The starting design is a helical minibinder of 66 residues, directed against a DUF4303 domain-containing protein from Actinomycetes. All structures and binding effects described here are computed predictions rather than measurements.

Target sequence: MQPTESELADAVHRAARAALLDLFRVHPDHRFYYCTLVTSGEGYGPALSAWSAEALAAESERQGCAPLDLKWSYADSPFCCYGEAHLEPVRPLFEARGDLFDLPDDAADAEFELRPRAMETAVARLDAEGVFGTGADRHRVVATVEVPSEDGNDERTLRLNPPEAPTDWAVETGADVVRPAPTDAPSLF

Starting binder sequence: MSKVEKIVELDEGIKEELKKYTNEELDEILREAFELKDEGKISGMKFLMIRFGVMAAFNYNKKKKR

Backbone model:
Amino acid sequence: MQPTESELADAVHRAARAALLDLFRVHPDHRFYYCTLVTSGEGYGPALSAWSAEALAAESERQGCAPLDLKWSYADSPFCCYGEAHLEPVRPLFEARGDLFDLPDDAADAEFELRPRAMETAVARLDAEGVFGTGADRHRVVATVEVPSEDGNDERTLRLNPPEAPTDWAVETGADVVRPAPTDAPSLF
Amino acid sequence: MSKVEKIVELDEGIKEELKKYTNEELDEILREAFELKDEGKISGMKFLMIRFGVMAAFNYNKKKKR
């Protein structure tokens, strides 16, 4: 019996919610600004990573590097893979959909789109529930799904966040973002 | 040298090496690798490579059972 995309999204949502709320509870003095689900090119069940301003400063000092060298690197965070115990039940649901490399190319492409999309749905639900903050506080957090070596990560990040939140992220990572001119002025015609 | 120490020392071929282990051994490797990451003894990137390599090895073992 194969889990549906919706069942994957539900499982990821429950696990990520539990992990993030625990992280925030354990570190109540931290200002978290980056939260990401991470999967591989095979689309396996995700890991969770996050950065806080406080952890960034401490890690930058510890490594002797500029904070910008670490700021948007989910893998360099001391919170990389936080809450793996919460995420372990998600793994078998992704495995039950099979190995996408056993599928014909079109089916494999569809499967590889399906799995990160389930993760996007989970992040969007967390956002709607206020897990990443509300109002002005929401604009201080970038939440996303990362698939290493995939070109679509930037678009996903822009899709999952209000326009104000990823401004620094876009500049600092060099994301190739084309936005319409911010104008309500009528066109020449 | 422990299983996890062997895996951690690899520059390449982590996925292939992990396919040599049973599911119980893979669970132990994953747990031990996370402890090393939490202690700062391996990078987050190294741990992610091991984590997703373990997931690939679980799938390999599942197919081999058939």

The binder rests mainly on its fourth helix. From this helix, Met45, Phe47 and Leu48 cover a patch formed by target Tyr74, Ala75, Cys80 and Cys81, while Phe52, Met55 and Ala56 gather around target Tyr44. Between these groups, binder Arg51 reaches target Glu84 and the backbone of a nearby loop. The third helix contributes Phe34 and Lys37, and binder Lys15 and Lys63 form further salt bridges. Each variant is made from, and compared with, the best design so far, called the template. Mutations always refer to the binder.

Introducing Phe52Tyr and Phe58Trp into the binder greatly lowers its predicted affinity. In the template, Phe52 lies against target Val38, Thr39, Ser40 and Tyr44, and Phe58 against target Arg91. The variant cannot be placed reliably on the target. The added hydroxyl or the larger indole may fit poorly, but their effects cannot be separated.

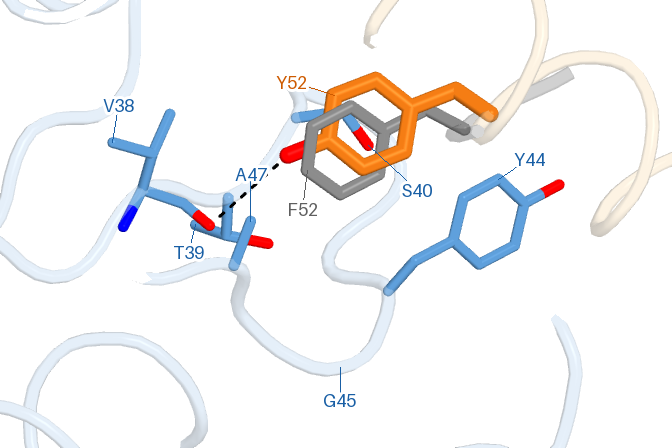
Phe52Tyr beside target Val38, Thr39, Ser40 and Tyr44, with the old side chain gray, the new one orange and target residues blue. In every panel, a dashed line is a polar contact in that particular model; the description keeps to bonds found in a majority of the models.

For the binder carrying Leu48Arg and Ala56Phe, the modelled association is strongly disfavored relative to the template. Leu48 had nestled among target Tyr74, Ala75, Cys80 and Cys81, and Ala56 against target Tyr44. No dependable binding mode emerges, perhaps because arginine brings charge into a largely nonpolar patch, or because phenylalanine crowds a space suited to a methyl group.

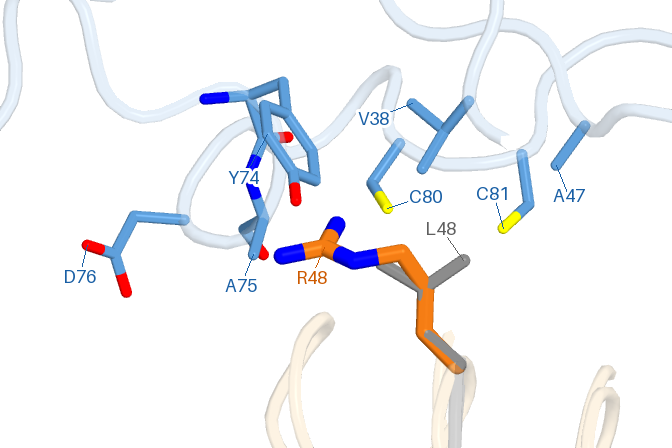
Leu48Arg, overlaid on the template's pose, near target Tyr74, Ala75, Cys80 and Cys81.

The variant with Lys15Val and Asn59Leu is expected to gain affinity, and it becomes the template. Val15 gives up the lysine's salt bridge to target Glu42. Where Asn59 only grazed target Tyr44 and Glu95, Leu59 settles against both and against target Asp99. This fuller nonpolar contact plausibly supplies the gain, although neither mutation is tested alone.

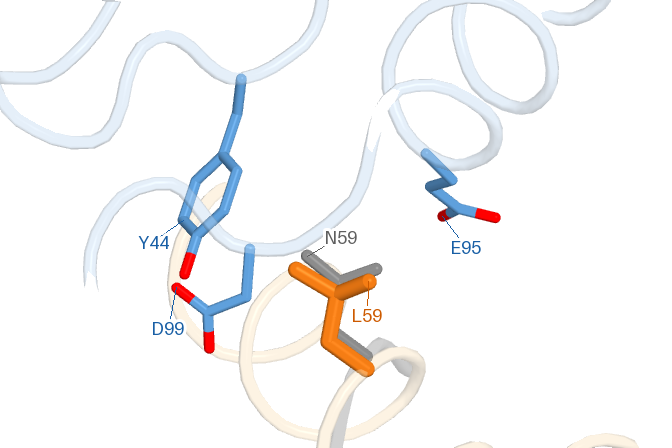
Asn59Leu with target Tyr44, Glu95 and Asp99.

Introducing Arg51Tyr lowers the computed affinity. The arginine had hydrogen-bonded to the backbone of target Gly45 and Pro46, rested on Ala47 and formed a salt bridge with Glu84. Tyrosine meets target Ala47 and Cys81 and hydrogen-bonds to Glu84 and Arg91, but the binder shifts, and its Lys37 exchanges the backbone of target Cys80 for that of Ser77. The new bonds apparently do not make up for the arginine's charge and its hold on the loop.

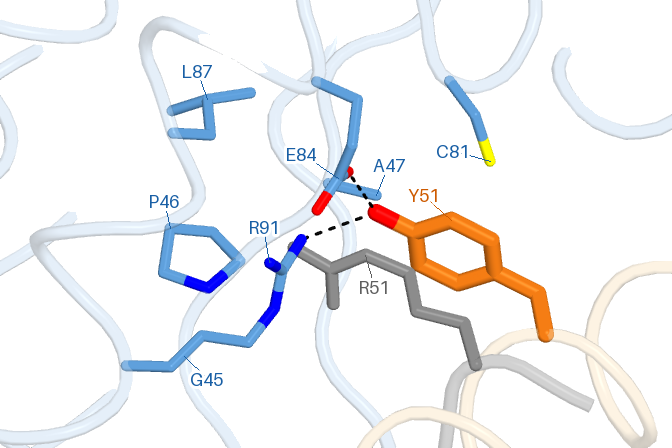
Arg51Tyr with target Gly45, Pro46, Glu84 and Arg91.

With Arg51Ala and Met55Lys, association is predicted to be heavily disfavored. Alanine cannot reproduce the polar bonds of Arg51, and lysine puts a positive charge where Met55 lay against target Tyr44 and the positively charged Arg91. Either could explain why the variant has no well-defined placement.

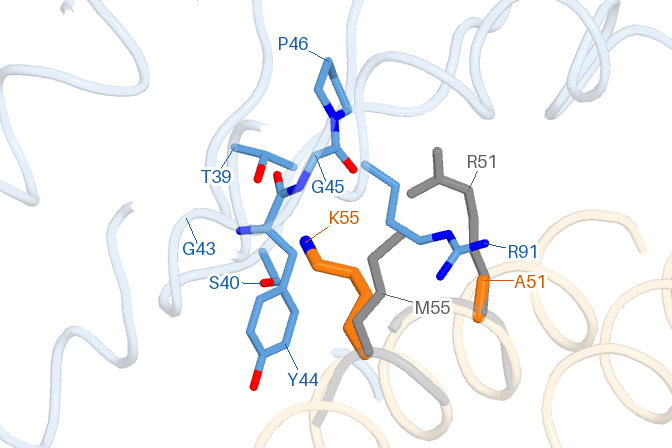
Met55Lys and Arg51Ala, overlaid on the template's pose, near target Tyr44, Gly45, Pro46 and Arg91.

The Arg51Gly variant is expected to lose much of the template's affinity. Removing this side chain alone, and with it the links to target Gly45, Pro46 and Glu84, leaves no credible model of the complex. This suggests that the arginine anchors the binder, though glycine may also destabilize the helix.

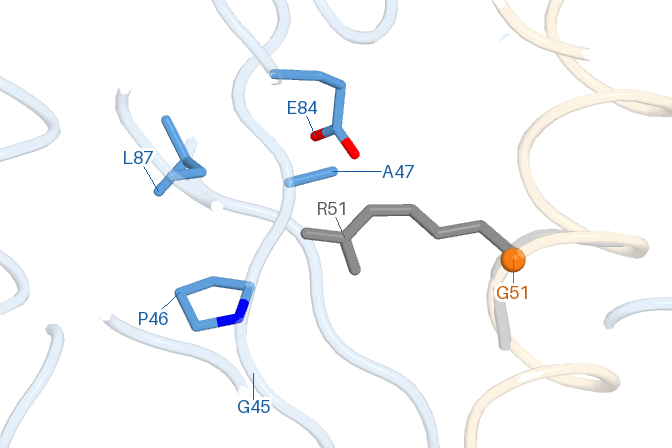
Arg51Gly, overlaid on the template's pose, near target Gly45, Pro46 and Glu84.

Introducing Lys37Met and Phe52Leu sharply lowers predicted affinity. Methionine cannot donate the lysine's hydrogen bond to the backbone of target Cys80, and leucine offers less surface than the ring that covered target Thr39, Ser40 and Tyr44. The variant's position is uncertain, and either loss may be responsible.

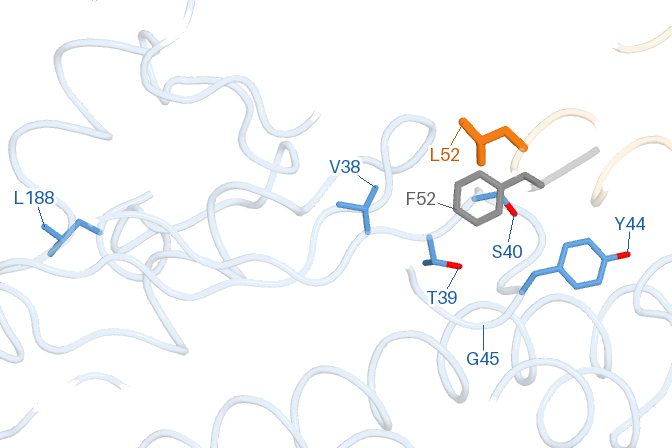
Phe52Leu with target Thr39, Ser40 and Tyr44.

For the binder carrying Asp38Ser and Leu59Val, computed association is favored over the template, and both mutations are carried forward. Neither residue at binder position 38 makes a lasting contact. Val59 keeps the leucine's partners, target Tyr44, Glu95 and Asp99, and adds Gly98. Binder Met55 now reaches target Glu95, while binder Ala56 and Phe58 leave target Tyr44 and Arg91, respectively. The shorter valine may seat more closely, but an indirect benefit from serine is also possible.

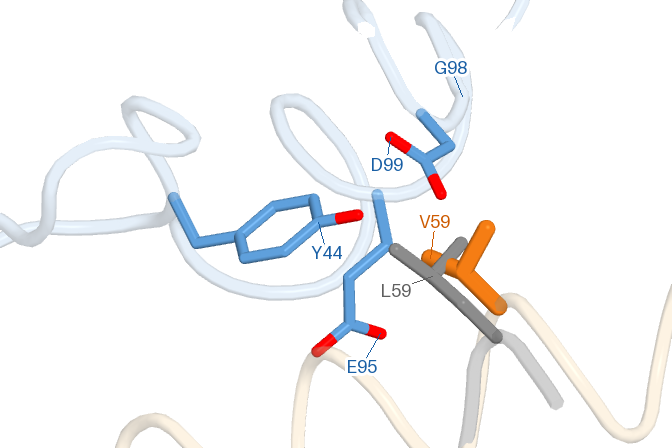
Leu59Val with target Tyr44, Glu95, Gly98 and Asp99.

The Arg51Phe variant is predicted to lose a great deal of affinity. Its ring touches target Ala47, Cys81, Glu84 and Arg91 but makes none of the arginine's polar bonds. The binder moves, parting its Phe52 from target Tyr44 and its Phe34 from target Glu84. Bulk alone thus seems insufficient here.

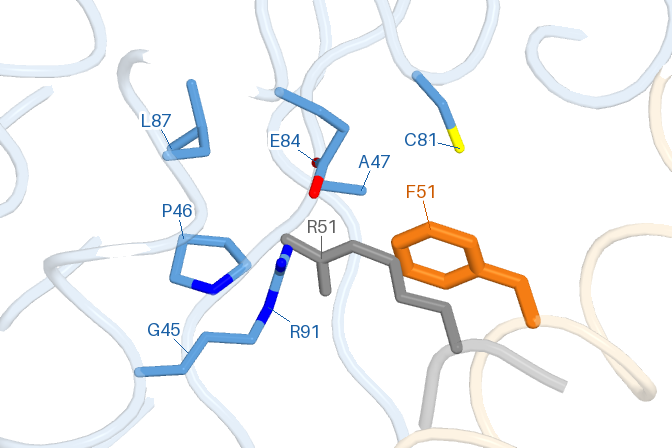
Arg51Phe with target Ala47, Cys81, Glu84 and Arg91.

Introducing Lys63Ala raises the modelled affinity, giving a new template. The lysine had formed salt bridges with target Asp99 and Asp102, whereas alanine has no persistent partner, so the contacts do not explain the gain. Exposed salt bridges often contribute little, and alanine's preference for helices may count for more.

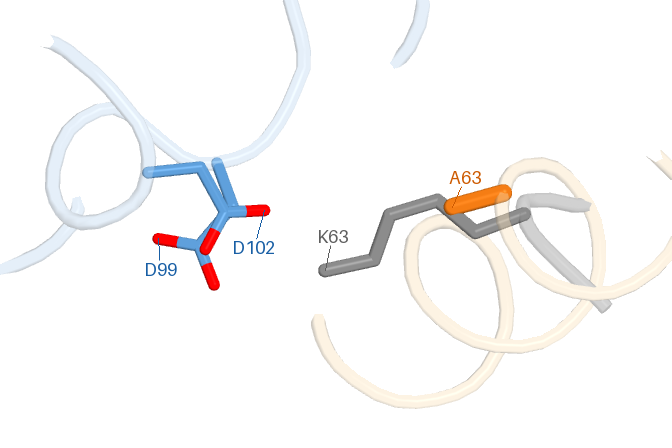
Lys63Ala with target Asp99 and Asp102.

When Arg51Phe is made on this template, predicted association is again strongly disfavored. The ring finds the same neighbors as before, the pose shifts, and binder Lys37 loses its hydrogen bond to target Cys80. The repetition supports a need for the arginine's polar network.

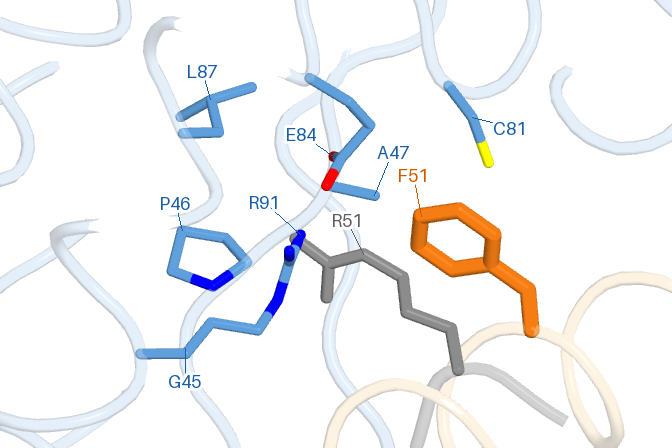
Arg51Phe with target Gly45, Pro46, Cys81 and Glu84.

The variant with Phe34Met and Lys62Thr is expected to lose affinity. Met34 lies against target Glu84, as the phenylalanine did, and Thr62 gives up only a glancing contact with target Ala96. These small differences leave the result unexplained, although a rigid ring may fit better than a flexible chain.

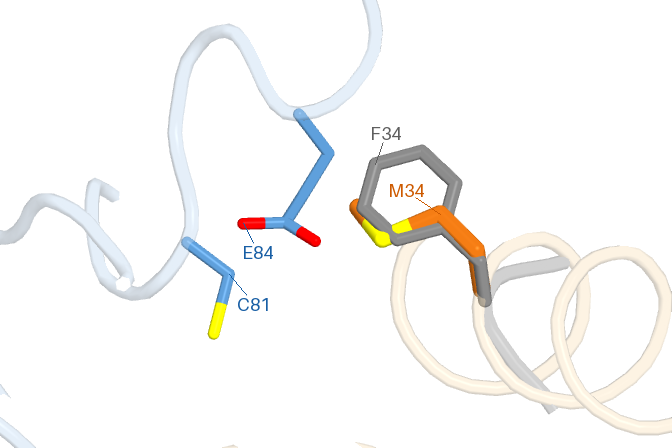
Phe34Met with target Cys81 and Glu84.

Introducing Arg51Tyr with Phe58Trp greatly lowers computed affinity. Tyr51 hydrogen-bonds to target Glu84 but lacks the salt bridge and backbone bonds, and the binder is again displaced. Trp58 keeps the phenylalanine's contact with target Glu95. Losing the arginine probably contributes, while the tryptophan's share is unknown.

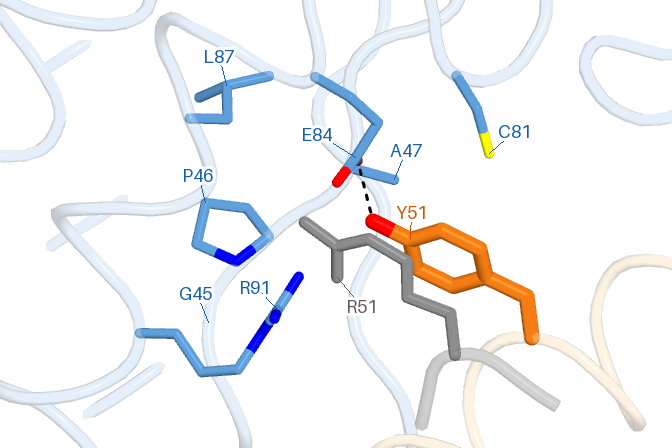
Arg51Tyr with target Ala47, Cys81 and Glu84.

For the binder carrying Met45Lys, modelled association is far less favorable than for the template. Met45 sat against target Ala75, which lysine only brushes. An alanine methyl group offers nothing to offset the cost of burying a charge, so this site probably needs a nonpolar partner.

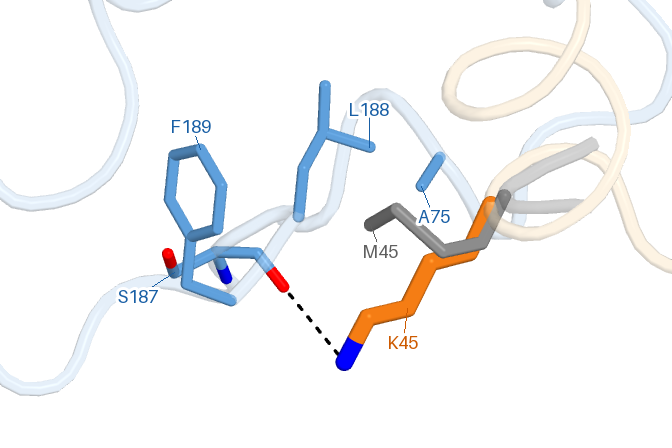
Met45Lys with target Ala75, Leu188 and Phe189.

The variant with Met55Arg and Phe58Tyr is predicted to suffer a large loss of affinity. Arg55 retains the methionine's contacts with target Tyr44 and Arg91 but loses Glu95, and its charge sits close to that of target Arg91. Tyr58 only skims target Glu95, on which Phe58 had rested. Repulsion is a likely cause, though the looser ring may add to it.

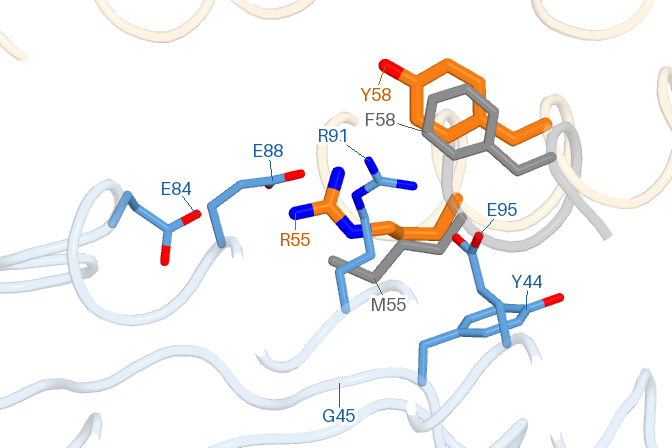
Met55Arg and Phe58Tyr with target Tyr44, Arg91 and Glu95.

Introducing Phe34Arg steeply lowers expected affinity. The arginine stays against target Glu84 and gains a salt bridge to Glu88, but binder Met55 and Val59 both lose target Glu95, and Val59 also leaves target Gly98. The new ion pair may come at the expense of the fourth helix's fit.

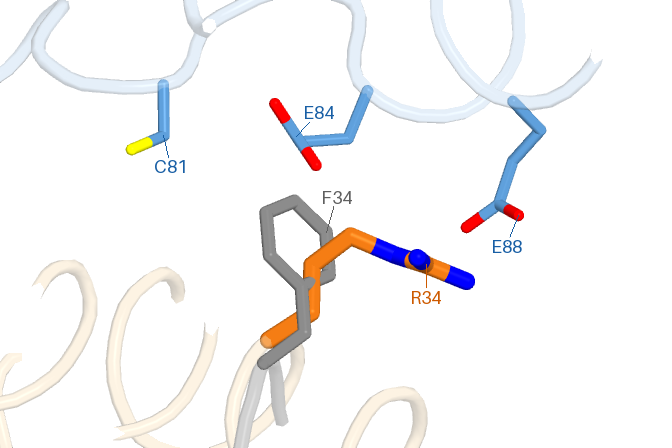
Phe34Arg with target Cys81, Glu84 and Glu88.

The best design overall carries Lys15Val, Asp38Ser, Asn59Val (by way of leucine) and Lys63Ala. It is predicted to bind far better than the starting design, and its interface is modelled with confidence.

Final binder sequence: MSKVEKIVELDEGIVEELKKYTNEELDEILREAFELKSEGKISGMKFLMIRFGVMAAFVYNKAKKR

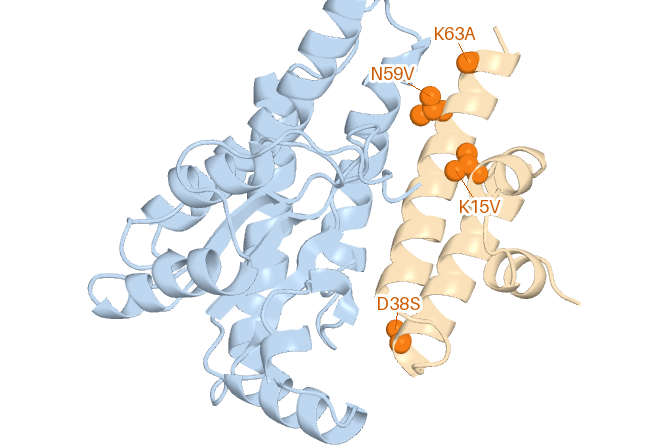
The final complex, with the target pale blue, the binder pale orange and side chains that differ from the start as orange spheres.

The predictions favor a binder with a polar anchor set among nonpolar side chains. The anchor is Arg51, which joins target Glu84 to the backbone of Gly45 and Pro46, and which glycine, phenylalanine and tyrosine all fail to replace. Single mutations also support nonpolar Met45 against target Ala75 and aromatic Phe34 beside target Glu84. Paired mutations suggest, less firmly, keeping binder Leu48 in the patch around target Cys80, Lys37 as a hydrogen-bond donor, phenylalanine at 52 and 58, uncharged Met55 beside target Arg91, and a compact aliphatic residue at binder position 59. The salt bridges from binder positions 15 and 63 appear dispensable. The changes to avoid, on this computed evidence, are those that remove the anchor or put positive charge into the nonpolar surface around it.